# Side-chain replacements in a minibinder against a phosphatase-like domain protein

The target is the beta-lactamase hydrolase-like protein phosphatase-like domain-containing protein from Gammaproteobacteria.

Target sequence: MLNDHPINVPNLCSPNPDTLACGLPSEQDLKDAAQKGIKTVINLCPVEETPPSEPEAVAQLGMTYINIPIRGPQDLTRDAAKQLAEIMDDCSNHPVLIHCRSANRVGALITLKEYWHEGKSQEEALAVGRRSGLTMLEQGVIEIMRQQPA

Starting binder sequence: MKKFSSDERIEIFFLFELLFELFQDEGGGDESKFEKAFYKALDSGEINISDFDNLENVFEKFKKFKKNQ

The predicted pose of the binder on its target:
């Protein structure tokens, strides 16, 4: 019987069967992800926070690499959430691994995607975000949703 | 204690998380103690809420402040 957490990444979460959310993966974690059938790696870290080898490592393993950089709250925008929604709505990209450094930015952007673009209430969107790594950024996300209703 | 606007609160939550990530990279510690030091550093003006392009510099200022507490 296989282990439910086969990749040793920080703060690993699985909000649904086709999605892993986590902190910063090592090169071995990327290899493990490829072996488990992950097709797309979505990195929310800016380039300066990203291991320099990551984009090439992802490509060499046969996975698609996409960067949606979230450096600060100004990058948690409707357009960034829409970009994430479009990538995740394309079944050919699945399964996906979405990461930042602690999964917190992942949970934040997923919350906003669910709220702005998937028709979820604030409470339902936050529930999805919590399953996707949202912890310390939750209050900031609540304030963003309050300022920018769906 | 200083009152923060809605936009400033969003920035504070982000700065808290990003500095906490760097703190964890160096071995971490008690989150509650980190939070107290963070808000003291913010209240004193030692760190500021707006420079996400210079996060490592902000973190070094925070570490110096925290060490002196």
């Amino acid at each position: 019987m296989l282990n439910d957490h086969p990749i040793n990444v920080p703060n690993l979460c699985s909000p649904n069967p086709d999605t892993l959310a986590c902190g910063l993966p090592s090169e071995q974690d990327l290899k493990d992800a490829a072996q488990k059938g992950i097709k797309t790696v979505i990195n929310l870290c800016p380039v300066e926070e990203t291991p320099p080898s990551e984009p090439e490592a992802v490509a060499q393993l046969g996975m698609t690499y996409i960067n949606i950089p979230i450096r600060g709250p100004q990058d948690l925008t409707r357009d960034a959430a829409k970009q994430l929604a479009e990538i995740m709505d394309d079944c050919s990209n699945h399964p996906v691994l979405i990461h930042c450094r602690s999964a917190n930015r992942v949970g934040a952007l997923i919350t906003l995607k669910e709220y702005w673009h998937e028709g979820k209430s604030q409470e339902e969107a936050l529930a999805v975000g919590r399953r996707s790594g949202l912890t310390m950024l939750e209050q900031g996300v609540i304030e963003i949703m309050r300022q920018q209703p769906a | 204690m200083k009152k923060f606007s809605s936009d400033e609160r969003i920035e504070i939550f982000f700065l808290f998380e990003l500095l906490f990530e760097l703190f964890q990279d160096e071995g971490g510690g008690d989150e509650s103690k980190f939070e107290k030091a963070f808000y003291k550093a913010l209240d004193s003006g030692e760190i500021n809420i707006s420079d996400f392009d210079n996060l490592e510099n902000v973190f070094e200022k925070f570490k110096k402040f925290k060490k002196n507490q």

All structures and outcomes here come from computational prediction, not from laboratory measurement.

## Binder helix 1 beside target R101 and M136

The first variant carries L22W in binder helix 1, where the leucine only grazes target R101. Put simply, L22W is predicted to make the binder hold the target far less tightly. No reliable bound arrangement emerges, so crowding by the bulky indole is only a possible explanation. The starting sequence remains the working design.

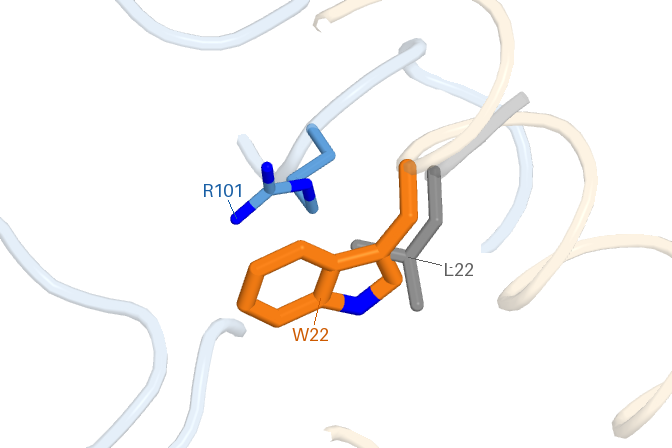
Binder replacement L22W beside target R101, with the old side chain gray, the new one orange and the target residue blue. Each close-up shows one of several predicted models, with close polar atoms joined by dashes; some don't hold up in repeat predictions, and the text doesn't count them.

The next variant combines F20W and D25E in helix 1. Binder F20 rests against target M136, and binder D25 forms a salt bridge with target R101. Predicted binding strength seems about level with the working design, which stays unchanged. Both contacts survive, plausibly because one position remains aromatic and the other acidic.

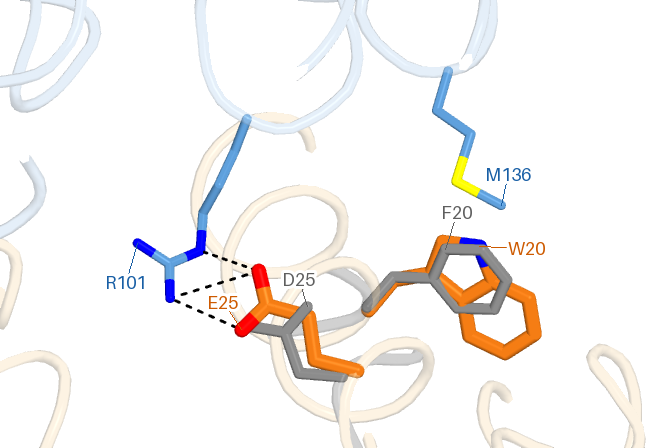
Binder replacements D25E and F20W with target R101 and M136.

F20V and E21S alter the ring against target M136 and a glutamate that forms salt bridges with target R101 and R105 and a hydrogen bond with target S102. The predicted consequence is greatly weakened binding, and the pair is dropped. The binder cannot be placed with confidence. Serine lacks the charge to pair with arginines and valine offers less packing surface, so either could contribute.

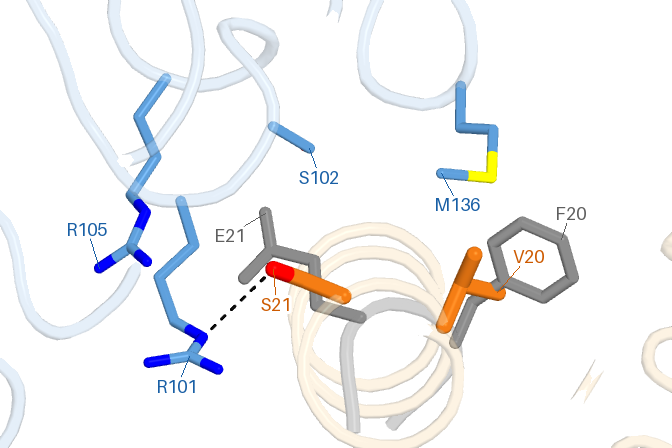
Binder replacements E21S and F20V with target R101, S102, R105 and M136.

## The aromatic face of binder helix 1, and helix 2

F14V is paired with F20S. Binder F14 nestles among target I70, G72, P73, L76, R105 and L137, while binder F20 meets target M136. The computed verdict is strongly detrimental, and neither replacement is kept. The bound geometry is uncertain, but removing both rings probably strips away much of the helix's hydrophobic contact.

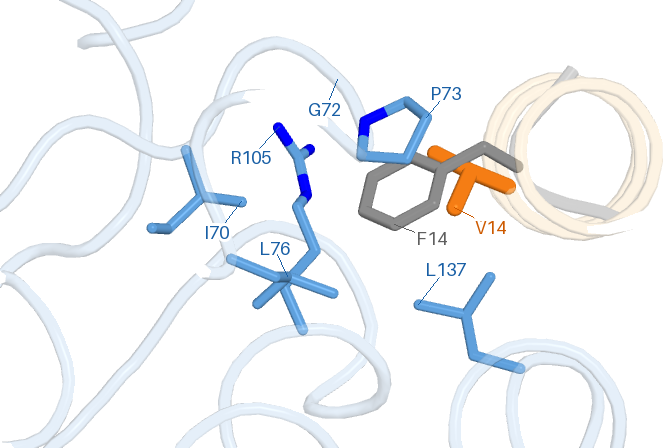
Binder replacement F14V, laid onto the earlier design's pose, with target I70, G72, P73, L76, R105 and L137.

F13G and D25S change a helix 1 ring lying over target Q139 and G140, and the aspartate paired with target R101. Together they are expected to make the binder stick far less tightly, so the working design stands. No dependable complex is modelled. Glycine removes the side chain and may loosen the helix, while serine cannot maintain a salt bridge.

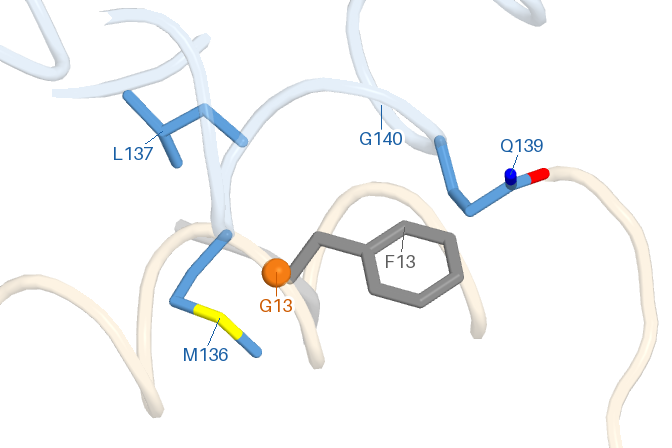
Binder replacement F13G with target M136, L137, Q139 and G140.

S44L lies in binder helix 2, at a serine with no persistent target contact. Modelled binding strength is lower than for the working design, and the serine stays. Leucine makes no lasting contact either, so the interface contacts do not explain the loss.

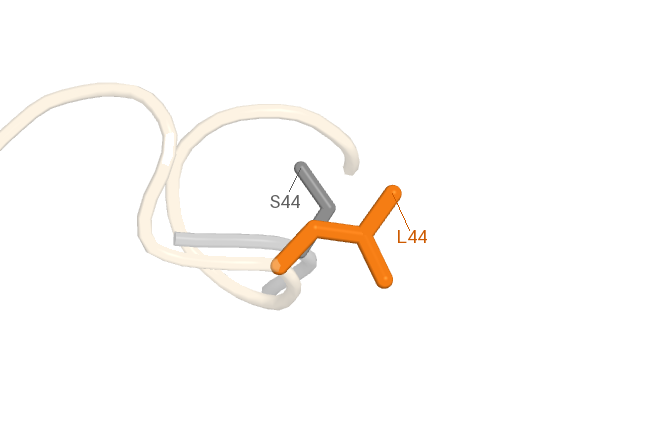
Binder replacement S44L, with no target residue near enough to draw.

F14I and E31K replace the ring in the pocket around target P73 and L137, and a helix 2 glutamate lying against target M136. The computed consequence is much weaker binding, and both are discarded. The variant has no trustworthy placement. Branched isoleucine may fill the pocket poorly compared with a flat ring, although the charge reversal could also matter.

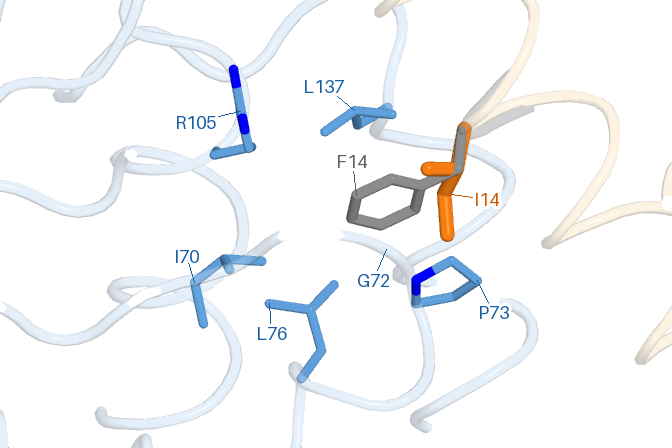
Binder replacement F14I, superimposed on the earlier design's pose, with target I70, G72, P73, L76, R105 and L137.

F14W changes the same pocket residue, this time alongside E17M one helical turn away. Binder E17 hydrogen-bonds to target S102 and N104 and lies against target N104, M136 and L137. The prediction judges this variant beneficial, and it becomes the working design.

Binder W14 retains the pocket contacts and adds target R71, including a hydrogen bond to its backbone. Binder M17 gives up the glutamate's hydrogen bonds but keeps its packing and also reaches target R105. Elsewhere, binder S6 gains a hydrogen bond to target Q147, and binder F52 loses contact with target G72. Fuller nonpolar packing may explain the gain, though neither replacement can be credited alone.

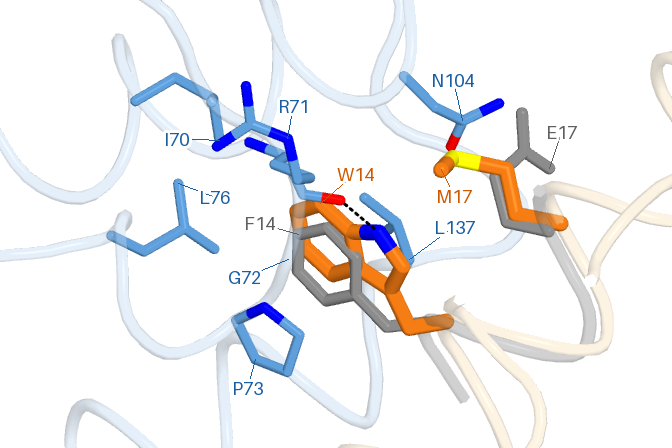
Binder replacements F14W and E17M with target I70, R71, G72, P73, L76, N104 and L137.

## Around target R101 and R105

E21M and E31Q exchange two binder glutamates. E21 contacts target R101, hydrogen-bonds to target S102 and pairs with target R105, whereas E31 now only brushes target M136. In short, the binder is predicted to attach far less tightly, and both glutamates stay. Its position on the target is unresolved. Methionine can reproduce neither the charge nor the hydrogen bonding of binder E21, making that replacement the likelier cause.

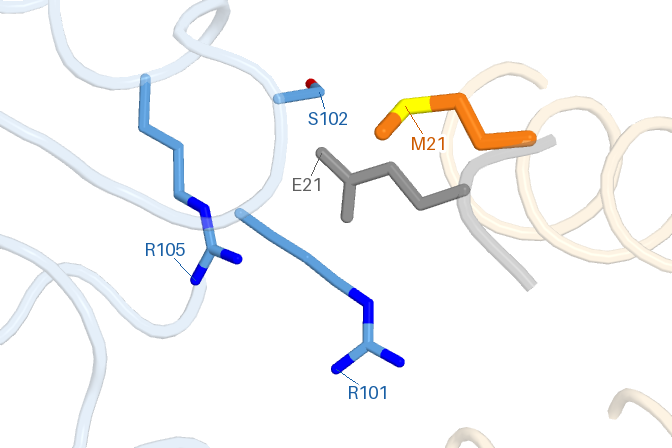
Binder replacement E21M with target R101, S102 and R105.

L18Y replaces a helix 1 leucine in marginal contact with target R105. Computed binding strength falls below that of the working design, which keeps leucine. The tyrosine does form a hydrogen bond to the backbone of target R71, so the contacts alone do not account for the decline. Accommodating a larger ring may cost more than the bond returns.

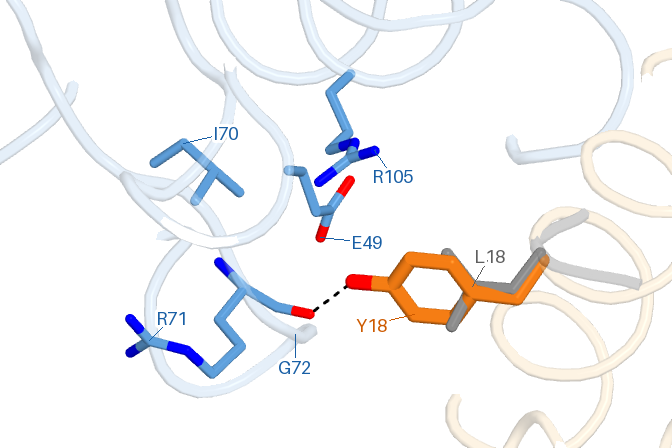
Binder replacement L18Y with target E49, I70, R71, G72 and R105.

D25N turns the aspartate paired with target R101 into its neutral amide. The expected consequence is sharply weakened binding, and aspartate is retained. The asparagine only skims target R101, while binder S6 loses its hydrogen bond to target Q147 and binder I10 its packing against target I144. Because the side chain hardly changes size, negative charge is probably what matters, consistent with the earlier tolerance of glutamate.

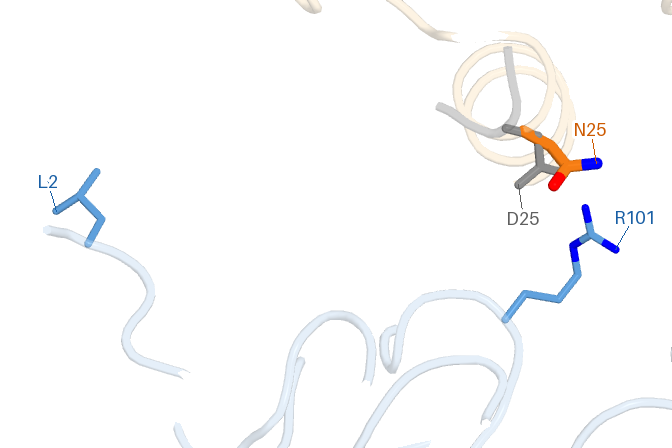
Binder replacement D25N with target L2 and R101.

M17Q and E31R alter the methionine set against target N104, R105, M136 and L137, and the glutamate at the edge of target M136. The modelled verdict is strongly detrimental, and the variant is set aside. No credible bound structure results. Glutamine may lack both methionine's hydrophobicity and the original glutamate's charge, while an added arginine may be unwelcome near this arginine-rich site.

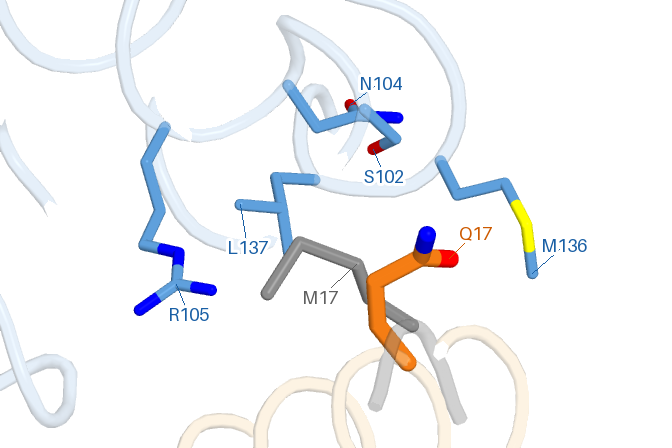
Binder replacement M17Q with target S102, N104, R105, M136 and L137.

F13K and E21A replace the ring covering target Q139 and G140, and the glutamate engaging target R101, S102 and R105. Put simply, the pair makes the predicted grip far looser and is not adopted. The new contacts cannot be read reliably. Alanine cannot sustain the polar network, and lysine is probably a poor substitute for a flat ring.

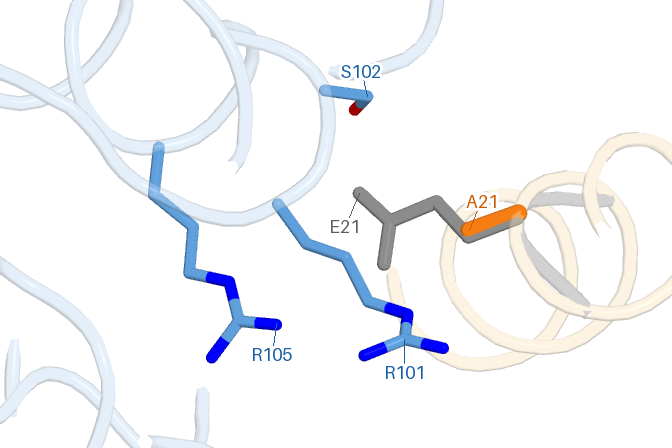
Binder replacement E21A, laid onto the earlier design's pose, with target R101, S102 and R105.

## The target's P73 pocket and M136 patch

W14Y is combined with E31V. Binder W14 fills the pocket and bonds to the backbone of target R71, while binder E31 lightly touches target M136. Predicted binding strength is far lower than for the working design, which is retained. Tyrosine hydrogen-bonds to the backbones of target I70, R71 and G72 but no longer packs against target I70 or L76, and valine makes no lasting contact. Burying a hydroxyl may be costly despite these bonds, though the loss of binder E31 could also be responsible.

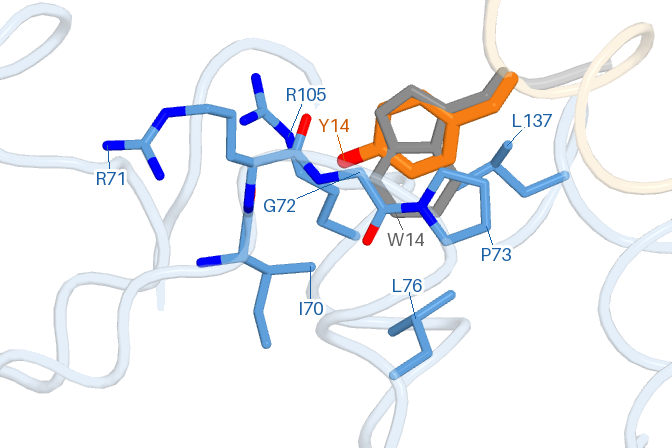
Binder replacement W14Y with target I70, R71, G72, P73, L76, R105 and L137.

F20W now comes alone, at the phenylalanine resting on target M136. The predicted consequence is strengthened binding, and the replacement joins the working design. Tryptophan touches the same methionine, and its broader face may cover that side chain more fully. The earlier, neutral variant containing F20W also carried D25E and lacked the replacements at binder positions 14 and 17, so either difference could have masked the benefit.

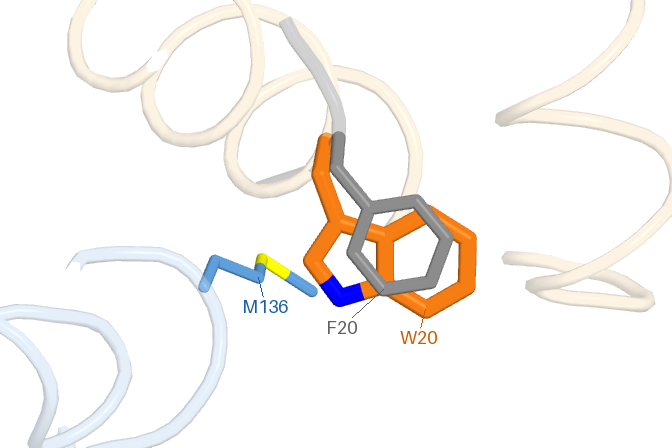
Binder replacement F20W with target M136.

W14V and M17Y change the tryptophan in the pocket and the methionine against target N104, R105, M136 and L137. The computation finds this variant strongly detrimental, and neither replacement carries forward. No well-defined complex is obtained. As in the earlier variant with valine at binder position 14, the pocket is probably underfilled, and a rigid tyrosine may not fit where flexible methionine does.

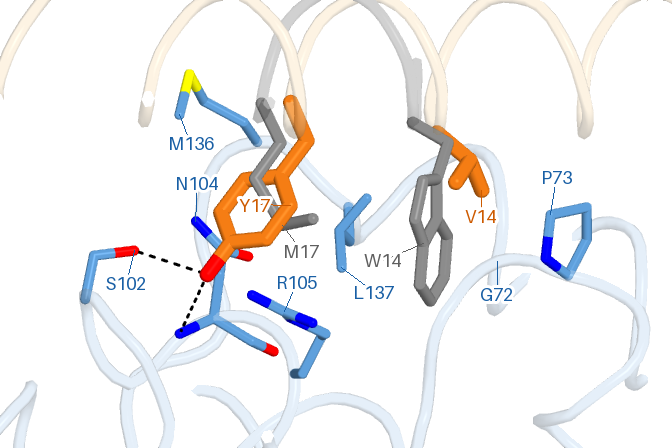
Binder replacements W14V and M17Y with target G72, P73, S102, N104, R105, M136 and L137.

F13K returns with L18F, replacing the ring over target Q139 and G140 and the leucine that grazes target R105. This binder is expected to stick far less tightly, leaving the working design unchanged. The new phenylalanine packs against target R105, but the lysine leaves the old ring's partners and only brushes target M136 and L137. Among other shifts, binder W14 and S6 lose their hydrogen bonds to target R71 and Q147, respectively. Lost aromatic packing at binder position 13 is a plausible cause, though L18Y suggests that a ring at position 18 may also hurt.

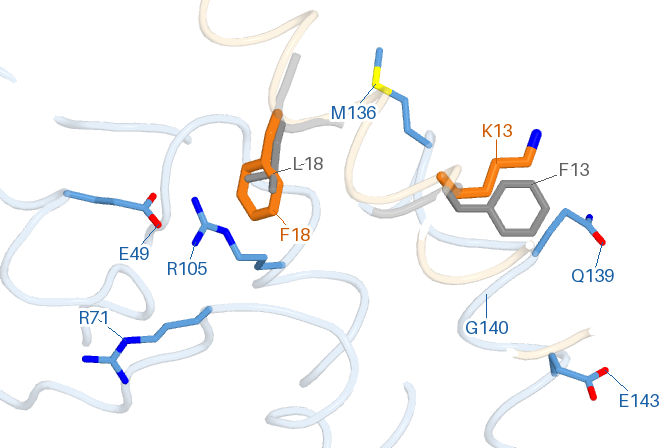
Binder replacements F13K and L18F with target E49, R71, R105, M136, Q139, G140 and E143.

W14F and K66L replace the pocket tryptophan, bonded to the backbone of target R71, and a helix 3 lysine with no persistent target contact. The computed verdict is beneficial, and both enter the working design. The restored phenylalanine packs against target I70, R71, G72, P73, R105 and L137, without the hydrogen bond or the contact with target L76. Binder L66 makes no lasting target contact. Binder I10 loses contact with target G140, and binder R9 no longer sits near the like-charged target R146. Reduced repulsion or a steadier binder fold might contribute, but the two replacements' effects cannot be separated.

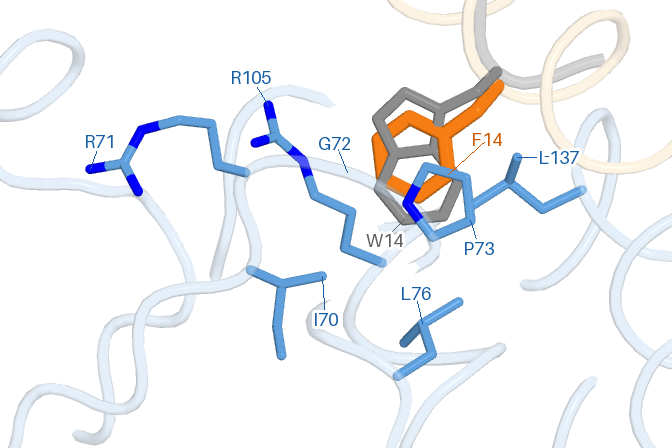
Binder replacement W14F with target I70, R71, G72, P73, L76, R105 and L137.

## The interface as a whole

This last variant is the best overall, differing from the start by E17M, F20W and K66L. It is predicted to bind far better than the starting design, and its interface is modelled with confidence.

Final binder sequence: MKKFSSDERIEIFFLFMLLWELFQDEGGGDESKFEKAFYKALDSGEINISDFDNLENVFEKFKKFLKNQ

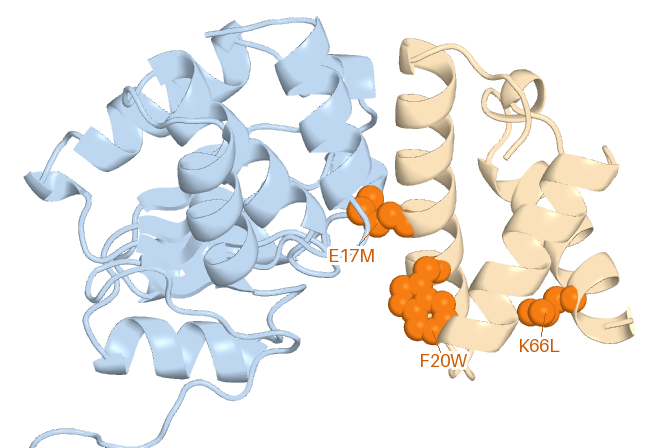
The whole final complex, with the target pale blue, the binder pale orange and side chains that differ from the start as orange spheres.

The predictions favor a binder whose first helix presents a hydrophobic middle flanked by polar contacts. Binder position 14 suits phenylalanine or tryptophan in the pocket around target P73 and L137, and position 13 suits phenylalanine over target Q139 and G140. Methionine fits binder position 17, although its benefit is never isolated. Tryptophan at binder position 20, against target M136, is the only replacement predicted to help on its own.

At one end of the helix, the predictions favor acidic side chains at binder positions 21 and 25, facing target R105, S102 and R101. At the other, binder S6, D7, R9 and I10 engage the target around E143 and Q147, though none is varied.

The predictions argue against neutralizing binder D25, and against L18Y, L22W and S44L. Paired replacements also caution against removing the binder's rings at positions 13, 14 and 20 or its glutamates at 21 and 31. Extra hydrogen bonds to the target backbone do not reliably improve predicted binding, which appears to depend more on well-fitted nonpolar packing and preserved salt bridges.